Changing a minibinder against an NlpC/P60 domain

The binder covers a largely nonpolar patch of strands and adjoining loops on its target, an NlpC/P60 domain-containing protein from Priestia koreensis. All structures and binding effects here are computed rather than measured, and may be mistaken.

Target sequence: MSTETLKNLGSPVPVSDMQPGDLVFFDTYKKDGHVGIYAGNGKFLECQGKTGVYIADMSKGYFQRKFNGRVRRI

Starting binder: MLNLSGYKASETFIKENGKYYLTIYFTDIKTGKQKKPKKILLKDSETAKTIRDNVSLRRRRGRRQRRKNRSYKNSHSRLAALLYVFVEMQQ

The two are predicted to dock like this:
Amino acid sequence: MSTETLKNLGSPVPVSDMQPGDLVFFDTYKKDGHVGIYAGNGKFLECQGKTGVYIADMSKGYFQRKFNGRVRRI
Amino acid sequence: MLNLSGYKASETFIKENGKYYLTIYFTDIKTGKQKKPKKILLKDSETAKTIRDNVSLRRRRGRRQRRKNRSYKNSHSRLAALLYVFVEMQQ
């Protein structure tokens, strides 16, 4: 799995224009180390192994702090 | 402009054995042939509802102003295709 491939897909999108379906990137253990799909209202979709896809919050807490402003629209 | 290697995507939401799934179909734009569909496990009904709402969200108030049936390269299932690619790359 490689977020390096995803971080350059599509076109850059300003954070102020972020829409559901856009990829959002986070600086976790490394720059752009975690990626999700924006779902609106400060939420994003992520996959954690066998538990499947679920919703996480980027409007506060850990992911708010790690969000690096990279948004890609494919 | 999403064109997953020359494919259009569509999706179906399924509940089986108490679990929620998004099943994604890819149709080759040039040949019309479909790849084997892919199933994605969704953690719960809230996640499924959120994805379903997003799939139809694309500036929905302008849908009728779009050409009737999306005969252009725009996939009505952009989010589903992205989610599939995303899940594949996260594995």
């Amino acid at each position: 799995m490689s977020t390096e491939t995803l971080k350059n897909l599509g076109s850059p999108v300003p954070v102020s224009d972020m829409q559901p379906g856009d990829l959002v990137f986070f600086d976790t253990y490394k720059k752009d180390g975690h990626v999700g799909i924006y779902a609106g209202n400060g939420k994003f979709l992520e996959c954690q192994g066998k538990t499947g896809v679920y919703i996480a919050d980027m409007s506060k807490g850990y992911f708010q702090r790690k969000f690096n402003g990279r948004v890609r629209r494919i | 402009m999403l064109n997953l290697s020359g494919y259009k995507a569509s999706e179906t939401f399924i509940k089986e054995n108490g679990k929620y799934y998004l099943t994604i179909y890819f149709t080759d734009i040039k040949t019309g042939k479909q790849k084997k569909p892919k199933k994605i496990l969704l953690k719960d009904s809230e996640t499924a509802k959120t994805i379903r709402d997003n799939v139809s969200l694309r500036r929905r108030r302008g849908r009728r102003q779009r050409r009737k049936n999306r005969s252009y390269k725009n996939s009505h299932s952009r989010l589903a295709a992205l989610l599939y690619v995303f899940v594949e790359m996260q594995q």

Binder Leu41 and Lys43 form backbone hydrogen bonds with target Val53. The binder's first helix rests on target Ala39, Leu45 and Ile55, and its second on target Ile37 and Ile74. Each variant changes the working design, the best binder so far, and is compared with it.

(1) The changes p.Thr47Tyr and p.Leu83Tyr replace a threonine lying against target Val53, Tyr54 and Ile55 and a leucine with no lasting target contact. They yield a looser predicted binder and are dropped. No reliable placement emerges. A ring may not fit at binder position 47, but either tyrosine could be responsible.

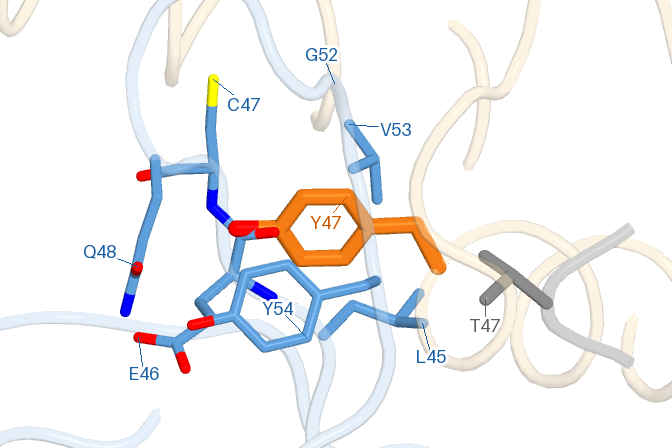
The p.Thr47Tyr variant is laid onto the earlier pose near target Val53 and Tyr54, with the old side chain gray, the new one orange and target residues blue. Throughout, dashed lines are the polar contacts of just the one model drawn; the discussion ignores those that don't recur across predictions.

(2) The change p.Glu16Arg reverses a charge that has no stable partner on the target. It is predicted to match the working design and is not kept. The arginine also stays clear, which probably explains the indifference.

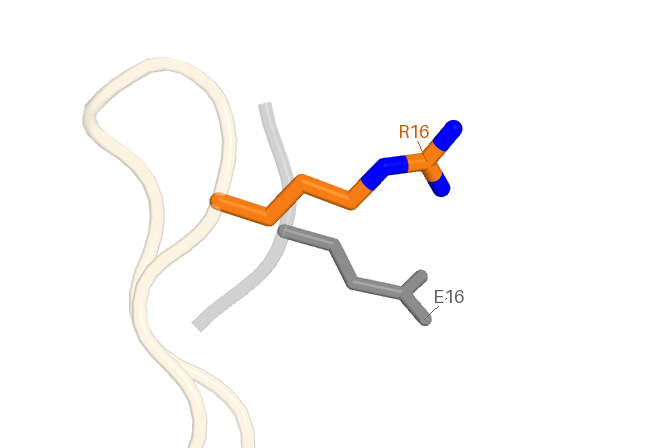
The p.Glu16Arg site is shown, with no target residue close enough to draw.

(3) In p.Thr50Val with p.Glu88Gln, the threonine touches target Ile55 and the glutamate holds no contact. The modelled interface binds better, and both changes enter the working design. Valine still meets Ile55, while glutamine has no steady partner. Trading a hydroxyl for a methyl plausibly suits the nonpolar isoleucine, although removing the charge may also contribute.

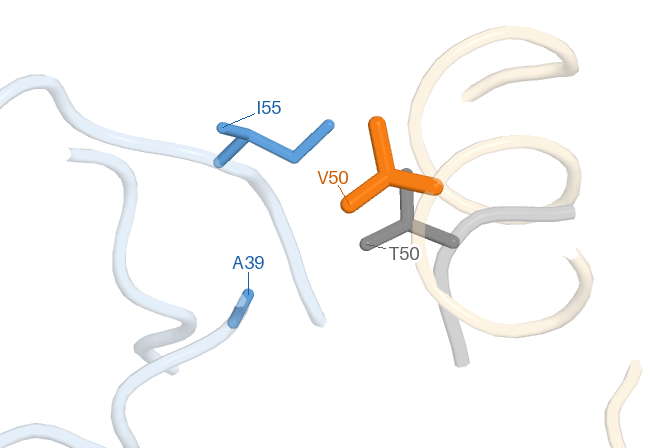
The p.Thr50Val site is shown with target Ala39 and Ile55.

(4) Binder Asn54 touches target Pro20 and Ala39 and hydrogen-bonds to the Ala39 backbone. Once p.Asn54Val is in the sequence, predicted affinity is much higher, and the change is kept. Valine only grazes target Pro20, Gly21, Ile37, Tyr38, Ala39 and Leu45, but the binder shifts and its Val50 reaches target Leu45. A compact nonpolar group probably lets the helix settle more favorably, outweighing the lost hydrogen bond.

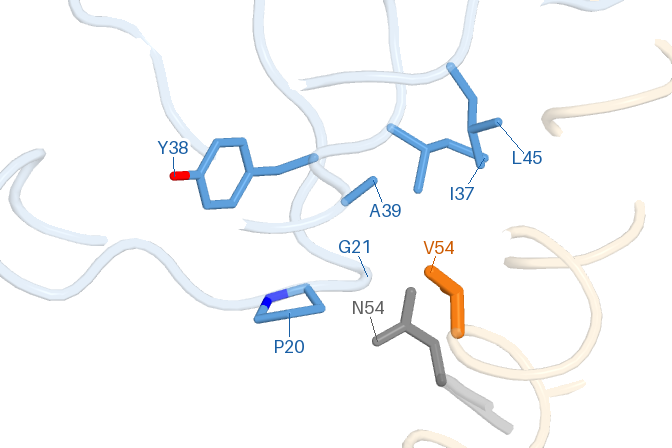
For p.Asn54Val, the old binder is laid onto the new pose beside target Pro20, Gly21, Ile37, Tyr38, Ala39 and Leu45.

(5) Consider p.Glu46Leu with p.Gln88Ala, where the glutamate lies on target Ile55 and the glutamine now meets target Met1 and Leu6. The pair tends to leave predicted binding alone and is set aside. Leucine keeps the Ile55 contact and alanine just brushes Met1. Both sites seem tolerant, unless their effects cancel.

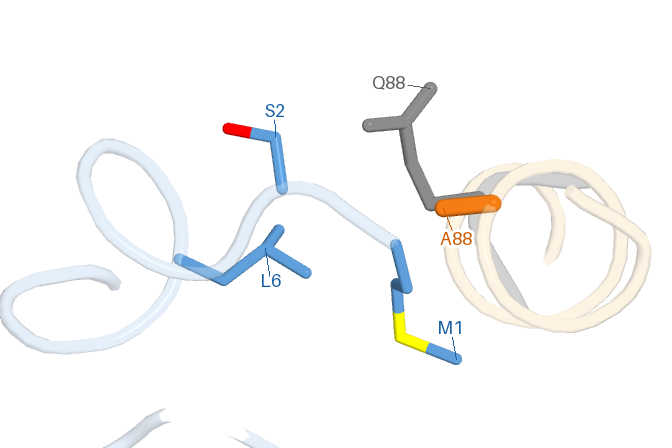
The p.Gln88Ala site is shown with target Met1, Ser2 and Leu6.

(6) The changes p.Val50Tyr and p.Arg61Ala remove a valine against target Leu45 and Ile55 and an arginine against the like-charged target Arg73. The computed interaction is greatly weakened, and the variant is discarded. Tyrosine meets target Ala39 and Leu45 instead of Ile55, and alanine loses touch. The binder moves, its Leu41, Leu42 and Ile51 each losing a contact, which suggests that the ring is too bulky.

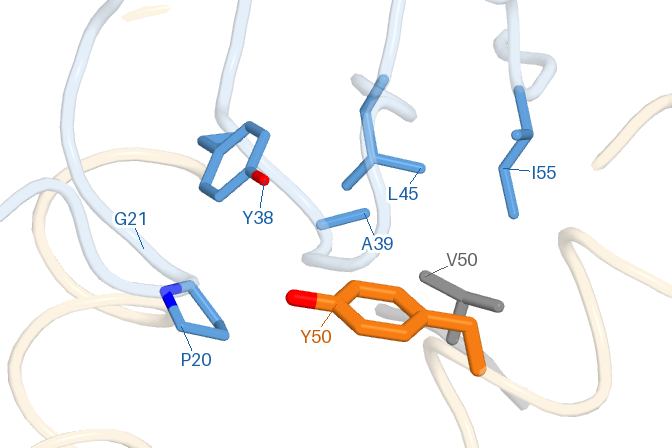
The p.Val50Tyr site is shown with target Ala39, Leu45 and Ile55.

(7) The changes p.Leu42Phe and p.Arg78Leu alter a leucine on target Val53 and an arginine skimming target Ile74. They yield a far looser predicted binder and are dropped. Phenylalanine stays on Val53 and the new leucine meets target Gly21, while binder Val50 loses target Leu45 and binder Leu82 loses target Ile74. Either change could be disturbing the fit of the helices.

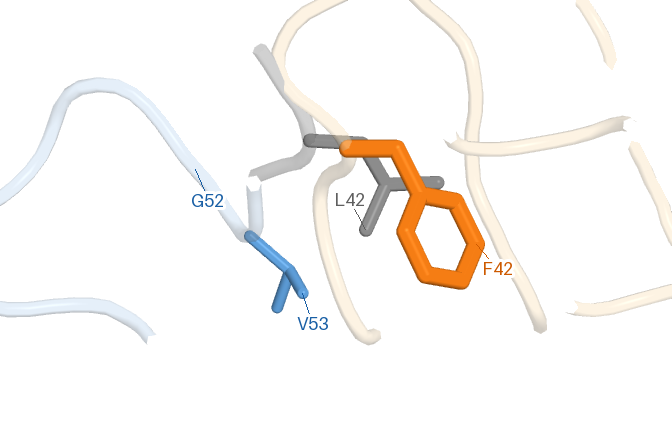
The p.Leu42Phe site is shown with target Gly52 and Val53.

(8) In p.Arg58Phe with p.Met89Leu, the arginine hydrogen-bonds to the backbone of target Ile74, and the methionine spans target Gly36, Ile37, Leu45 and Glu46. The pair is predicted to outperform the working design and replaces it. Phenylalanine lies against target Gly21 and Ile74, and leucine against target Val35 and Ile37. Binder Arg61 also leaves target Arg73. Nonpolar packing and reduced repulsion may both help, and neither change can be credited alone.

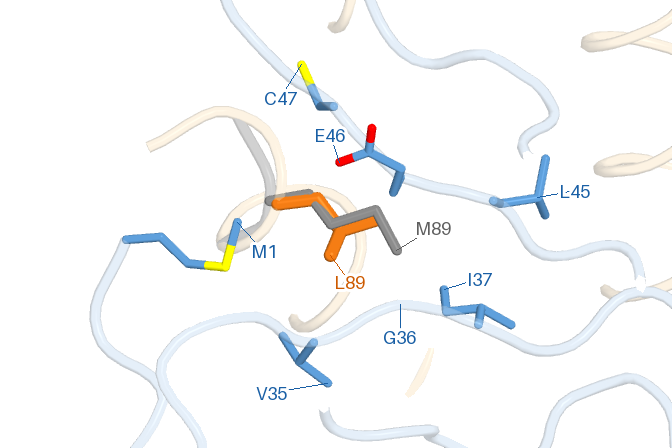
The p.Met89Leu site is shown with target Val35, Gly36, Ile37, Leu45 and Glu46.

(9) The changes p.Ile51Val and p.Val85Ala shorten an isoleucine on target Leu45 and a valine among target Leu6, Leu23 and Ile37. The modelled interface binds about as well, and neither is kept. Val51 retains Leu45, while Ala85 meets its three neighbors only lightly. A new contact between binder Tyr84 and target Leu6 may compensate.

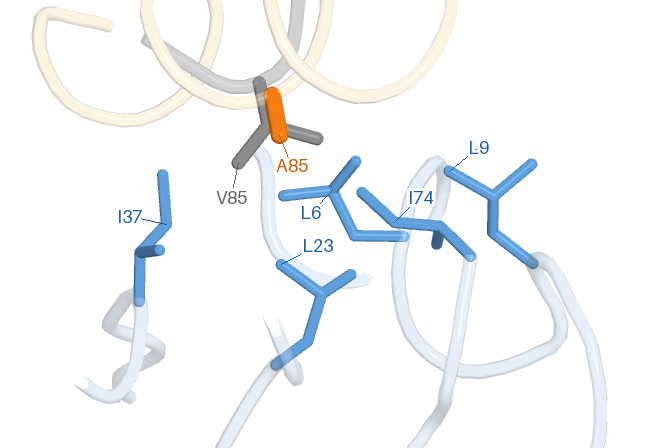
The p.Val85Ala site is shown with target Leu6, Leu23 and Ile37.

(10) The changes p.Lys38Arg and p.Lys49Arg replace two lysines without lasting target contacts. Expected affinity is essentially unchanged, and the working design stands. The arginines preserve the charge and find no partners, so little effect is unsurprising.

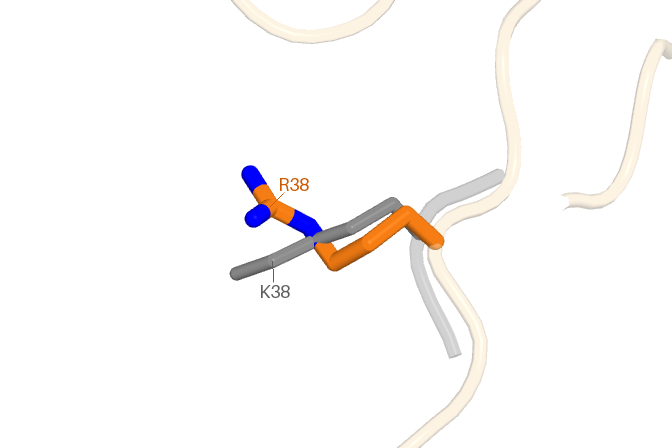
The p.Lys38Arg site is shown, with no target residue within drawing range.

(11) Consider p.Arg61Ala with p.Arg78Glu, whose arginines respectively graze target Pro20 and rest on target Ile74. Predicted binding stays level, and the pair is set aside. Alanine makes no contact, while glutamate still meets Ile74, so the sign of that charge seems unimportant. Tolerance of Ala61 here also points toward the tyrosine as the problem in variant 6.

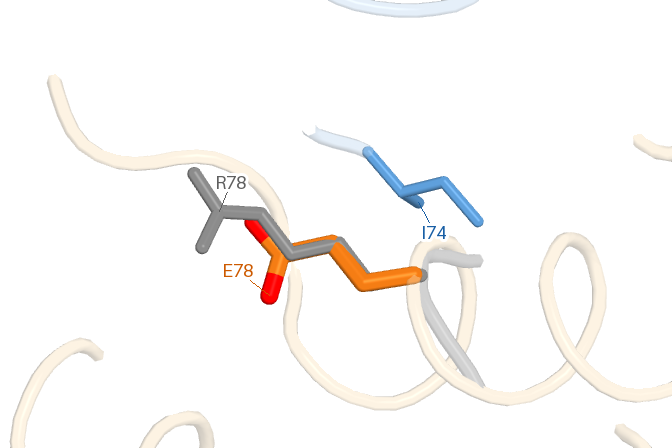
The p.Arg78Glu site is shown with target Ile74.

(12) In p.Leu42Phe with p.Lys43Glu, the leucine touches target Val53, and the lysine bonds to the Val53 backbone and lies on target Tyr54. The computed interaction is greatly weakened, and the variant is discarded. These contacts all survive and so do not explain the loss. Phe42, shared with variant 7, is the common suspect, though the charge reversal may matter too.

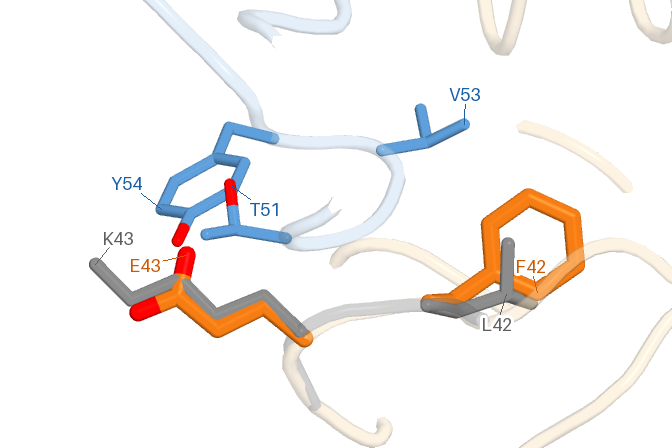
The p.Leu42Phe and p.Lys43Glu sites are shown with target Thr51, Val53 and Tyr54.

(13) The changes p.Phe86Ile and p.Gln88Arg replace a ring on target Ile37 and Leu45 and a glutamine on target Leu6. They yield an equivalent predicted binder and are not kept. Isoleucine retains only Ile37, but binder Leu89 picks up Leu45. Arginine keeps Leu6 and hydrogen-bonds to target Thr5 and the Ser2 backbone. Such bonds may gain little because water competes for them.

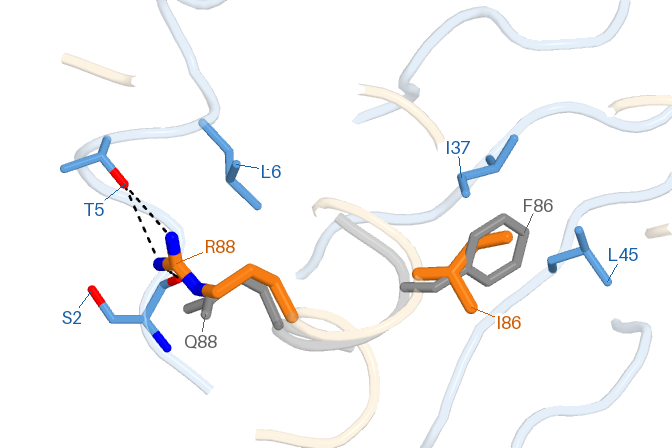
The p.Phe86Ile and p.Gln88Arg sites are shown with target Ser2, Thr5, Leu6, Ile37 and Leu45.

(14) The single change p.Lys49Arg revisits a lysine with no steady target partner. It is predicted to match the working design, which stands. The arginine again stays off the interface, consistent with variant 10.

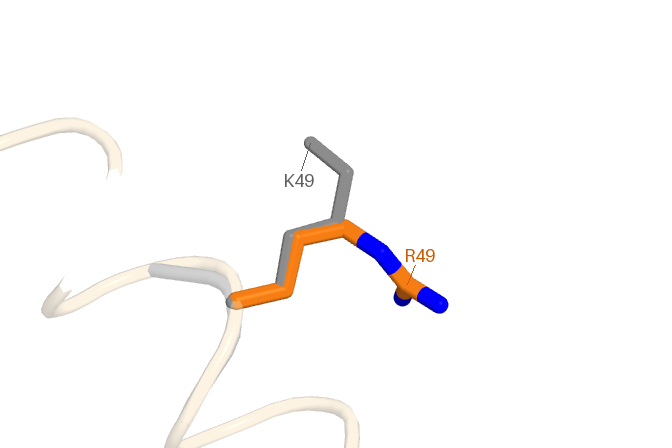
The p.Lys49Arg site is shown, with no target residue near enough to draw.

(15) In p.Leu2Gln with p.Phe58Tyr, the leucine touches target Leu9 and the phenylalanine target Gly21 and Ile74. The modelled interface binds much as before, and the pair is set aside. Glutamine lets go of Leu9, while tyrosine keeps both ring contacts and hydrogen-bonds to the Gly21 backbone. Either ring appears to serve.

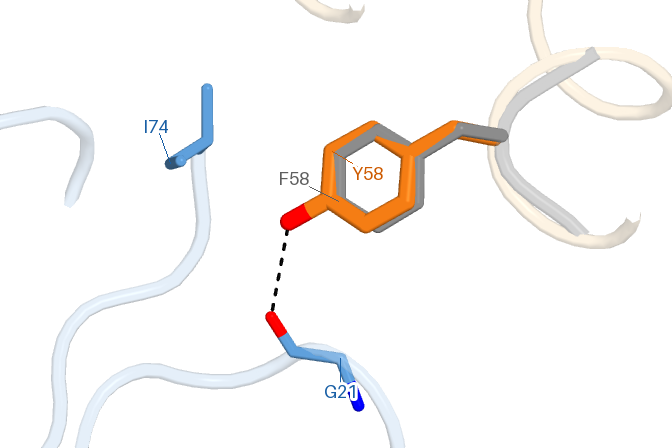
The p.Phe58Tyr site is shown with target Gly21 and Ile74.

(16) Binder Val54 skims target Gly21, Ile37 and Tyr38, and binder Arg78 rests on target Ile74. With p.Val54Ala and p.Arg78Tyr, predicted affinity is much lower, and both are dropped. Alanine brushes only target Pro20 and Gly21. Tyrosine meets Ile74 and bonds to the Gly21 backbone, while the binder shifts and its Phe58 loses Gly21. Alanine may be too small to seat the helix, or tyrosine may displace Phe58.

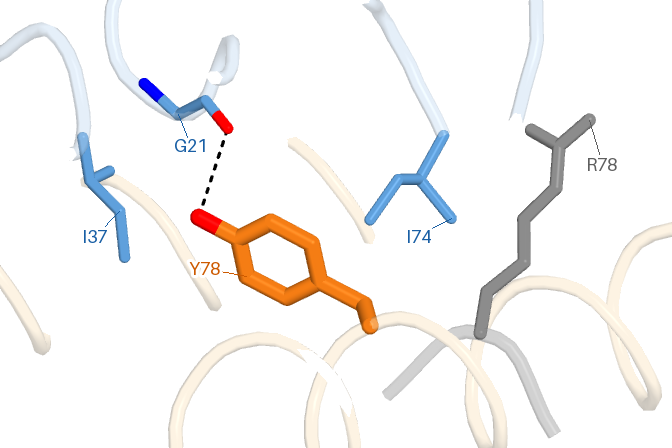
For p.Arg78Tyr, the old binder is laid onto the new pose beside target Gly21, Ile37 and Ile74.

(17) Consider p.Tyr72Trp with p.Ala81Tyr, where the original tyrosine holds no contact and the alanine just reaches target Ile74. Predicted binding hardly moves, and neither is kept. Tryptophan stays clear, while Tyr81 lies against target Leu9 and Ile74 and binder Gln88 loses target Leu6. This site apparently has room for a ring without rewarding it.

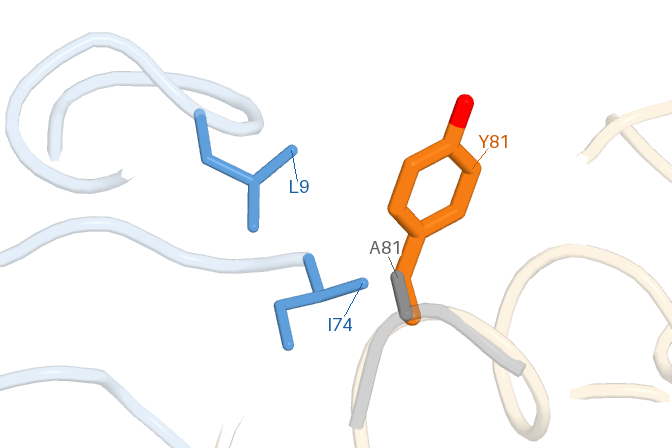
The p.Ala81Tyr site is shown with target Leu9 and Ile74.

(18) The change p.Ile51Val, now alone, trims the side chain against target Leu45. The computed interaction is preserved, and the working design stands. Valine still reaches Leu45, so the extra carbon seems dispensable.

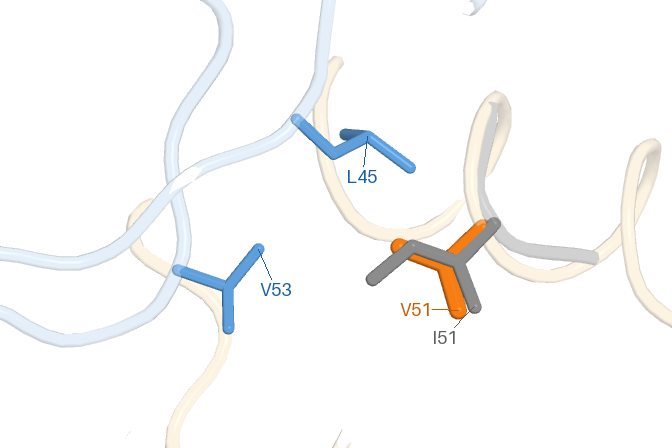
The p.Ile51Val site is shown with target Leu45 and Val53.

(19) The changes p.Leu42Ala and p.Arg78Lys alter residues on target Val53 and Ile74, respectively. They yield an equivalent predicted binder and are not kept. Lysine retains Ile74, and alanine only grazes Val53, which binder Ile51 now meets. Binder position 42 seems to accept shrinking more readily than enlargement.

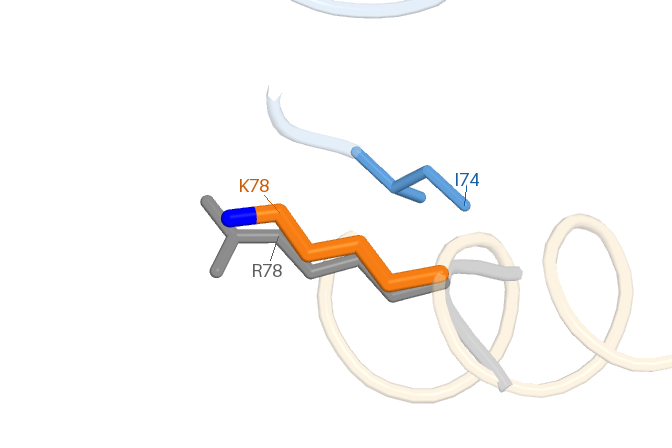
The p.Arg78Lys site is shown with target Ile74.

The best design overall is variant 8, carrying p.Thr50Val, p.Asn54Val, p.Arg58Phe, p.Glu88Gln and p.Met89Leu. It is predicted to bind far better than the starting binder, with a confidently modelled interface.

Final binder: MLNLSGYKASETFIKENGKYYLTIYFTDIKTGKQKKPKKILLKDSETAKVIRDVVSLFRRRGRRQRRKNRSYKNSHSRLAALLYVFVQLQQ

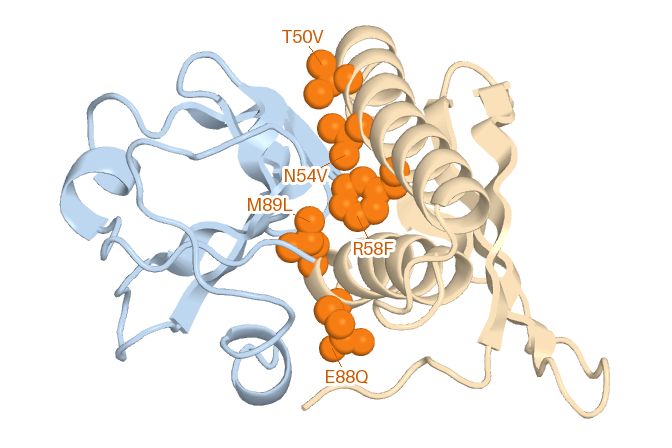
The whole final complex shows the target in pale blue and the binder in pale orange, with side chains that differ from the start as orange spheres.

The predictions favor a binder that keeps the backbone bonds from its positions 41 and 43 to target Val53 and covers the neighboring surface with nonpolar side chains of suitable size. In the first helix, they favor valine at 50 and 54, isoleucine or valine at 51 against target Leu45, and an aromatic ring at 58 against target Gly21 and Ile74. In the second, nonpolar residues at 82, 85, 86 and 89 gather around target Ile37, with some freedom in size. Binder position 78 accepts long charged side chains of either sign.

The predictions argue against large rings at binder positions 42, 47 and 50, and against alanine at 54 or leucine or tyrosine at 78, although each appears only in paired changes. Extra side-chain hydrogen bonds and changes away from the interface bring no evident predicted gain.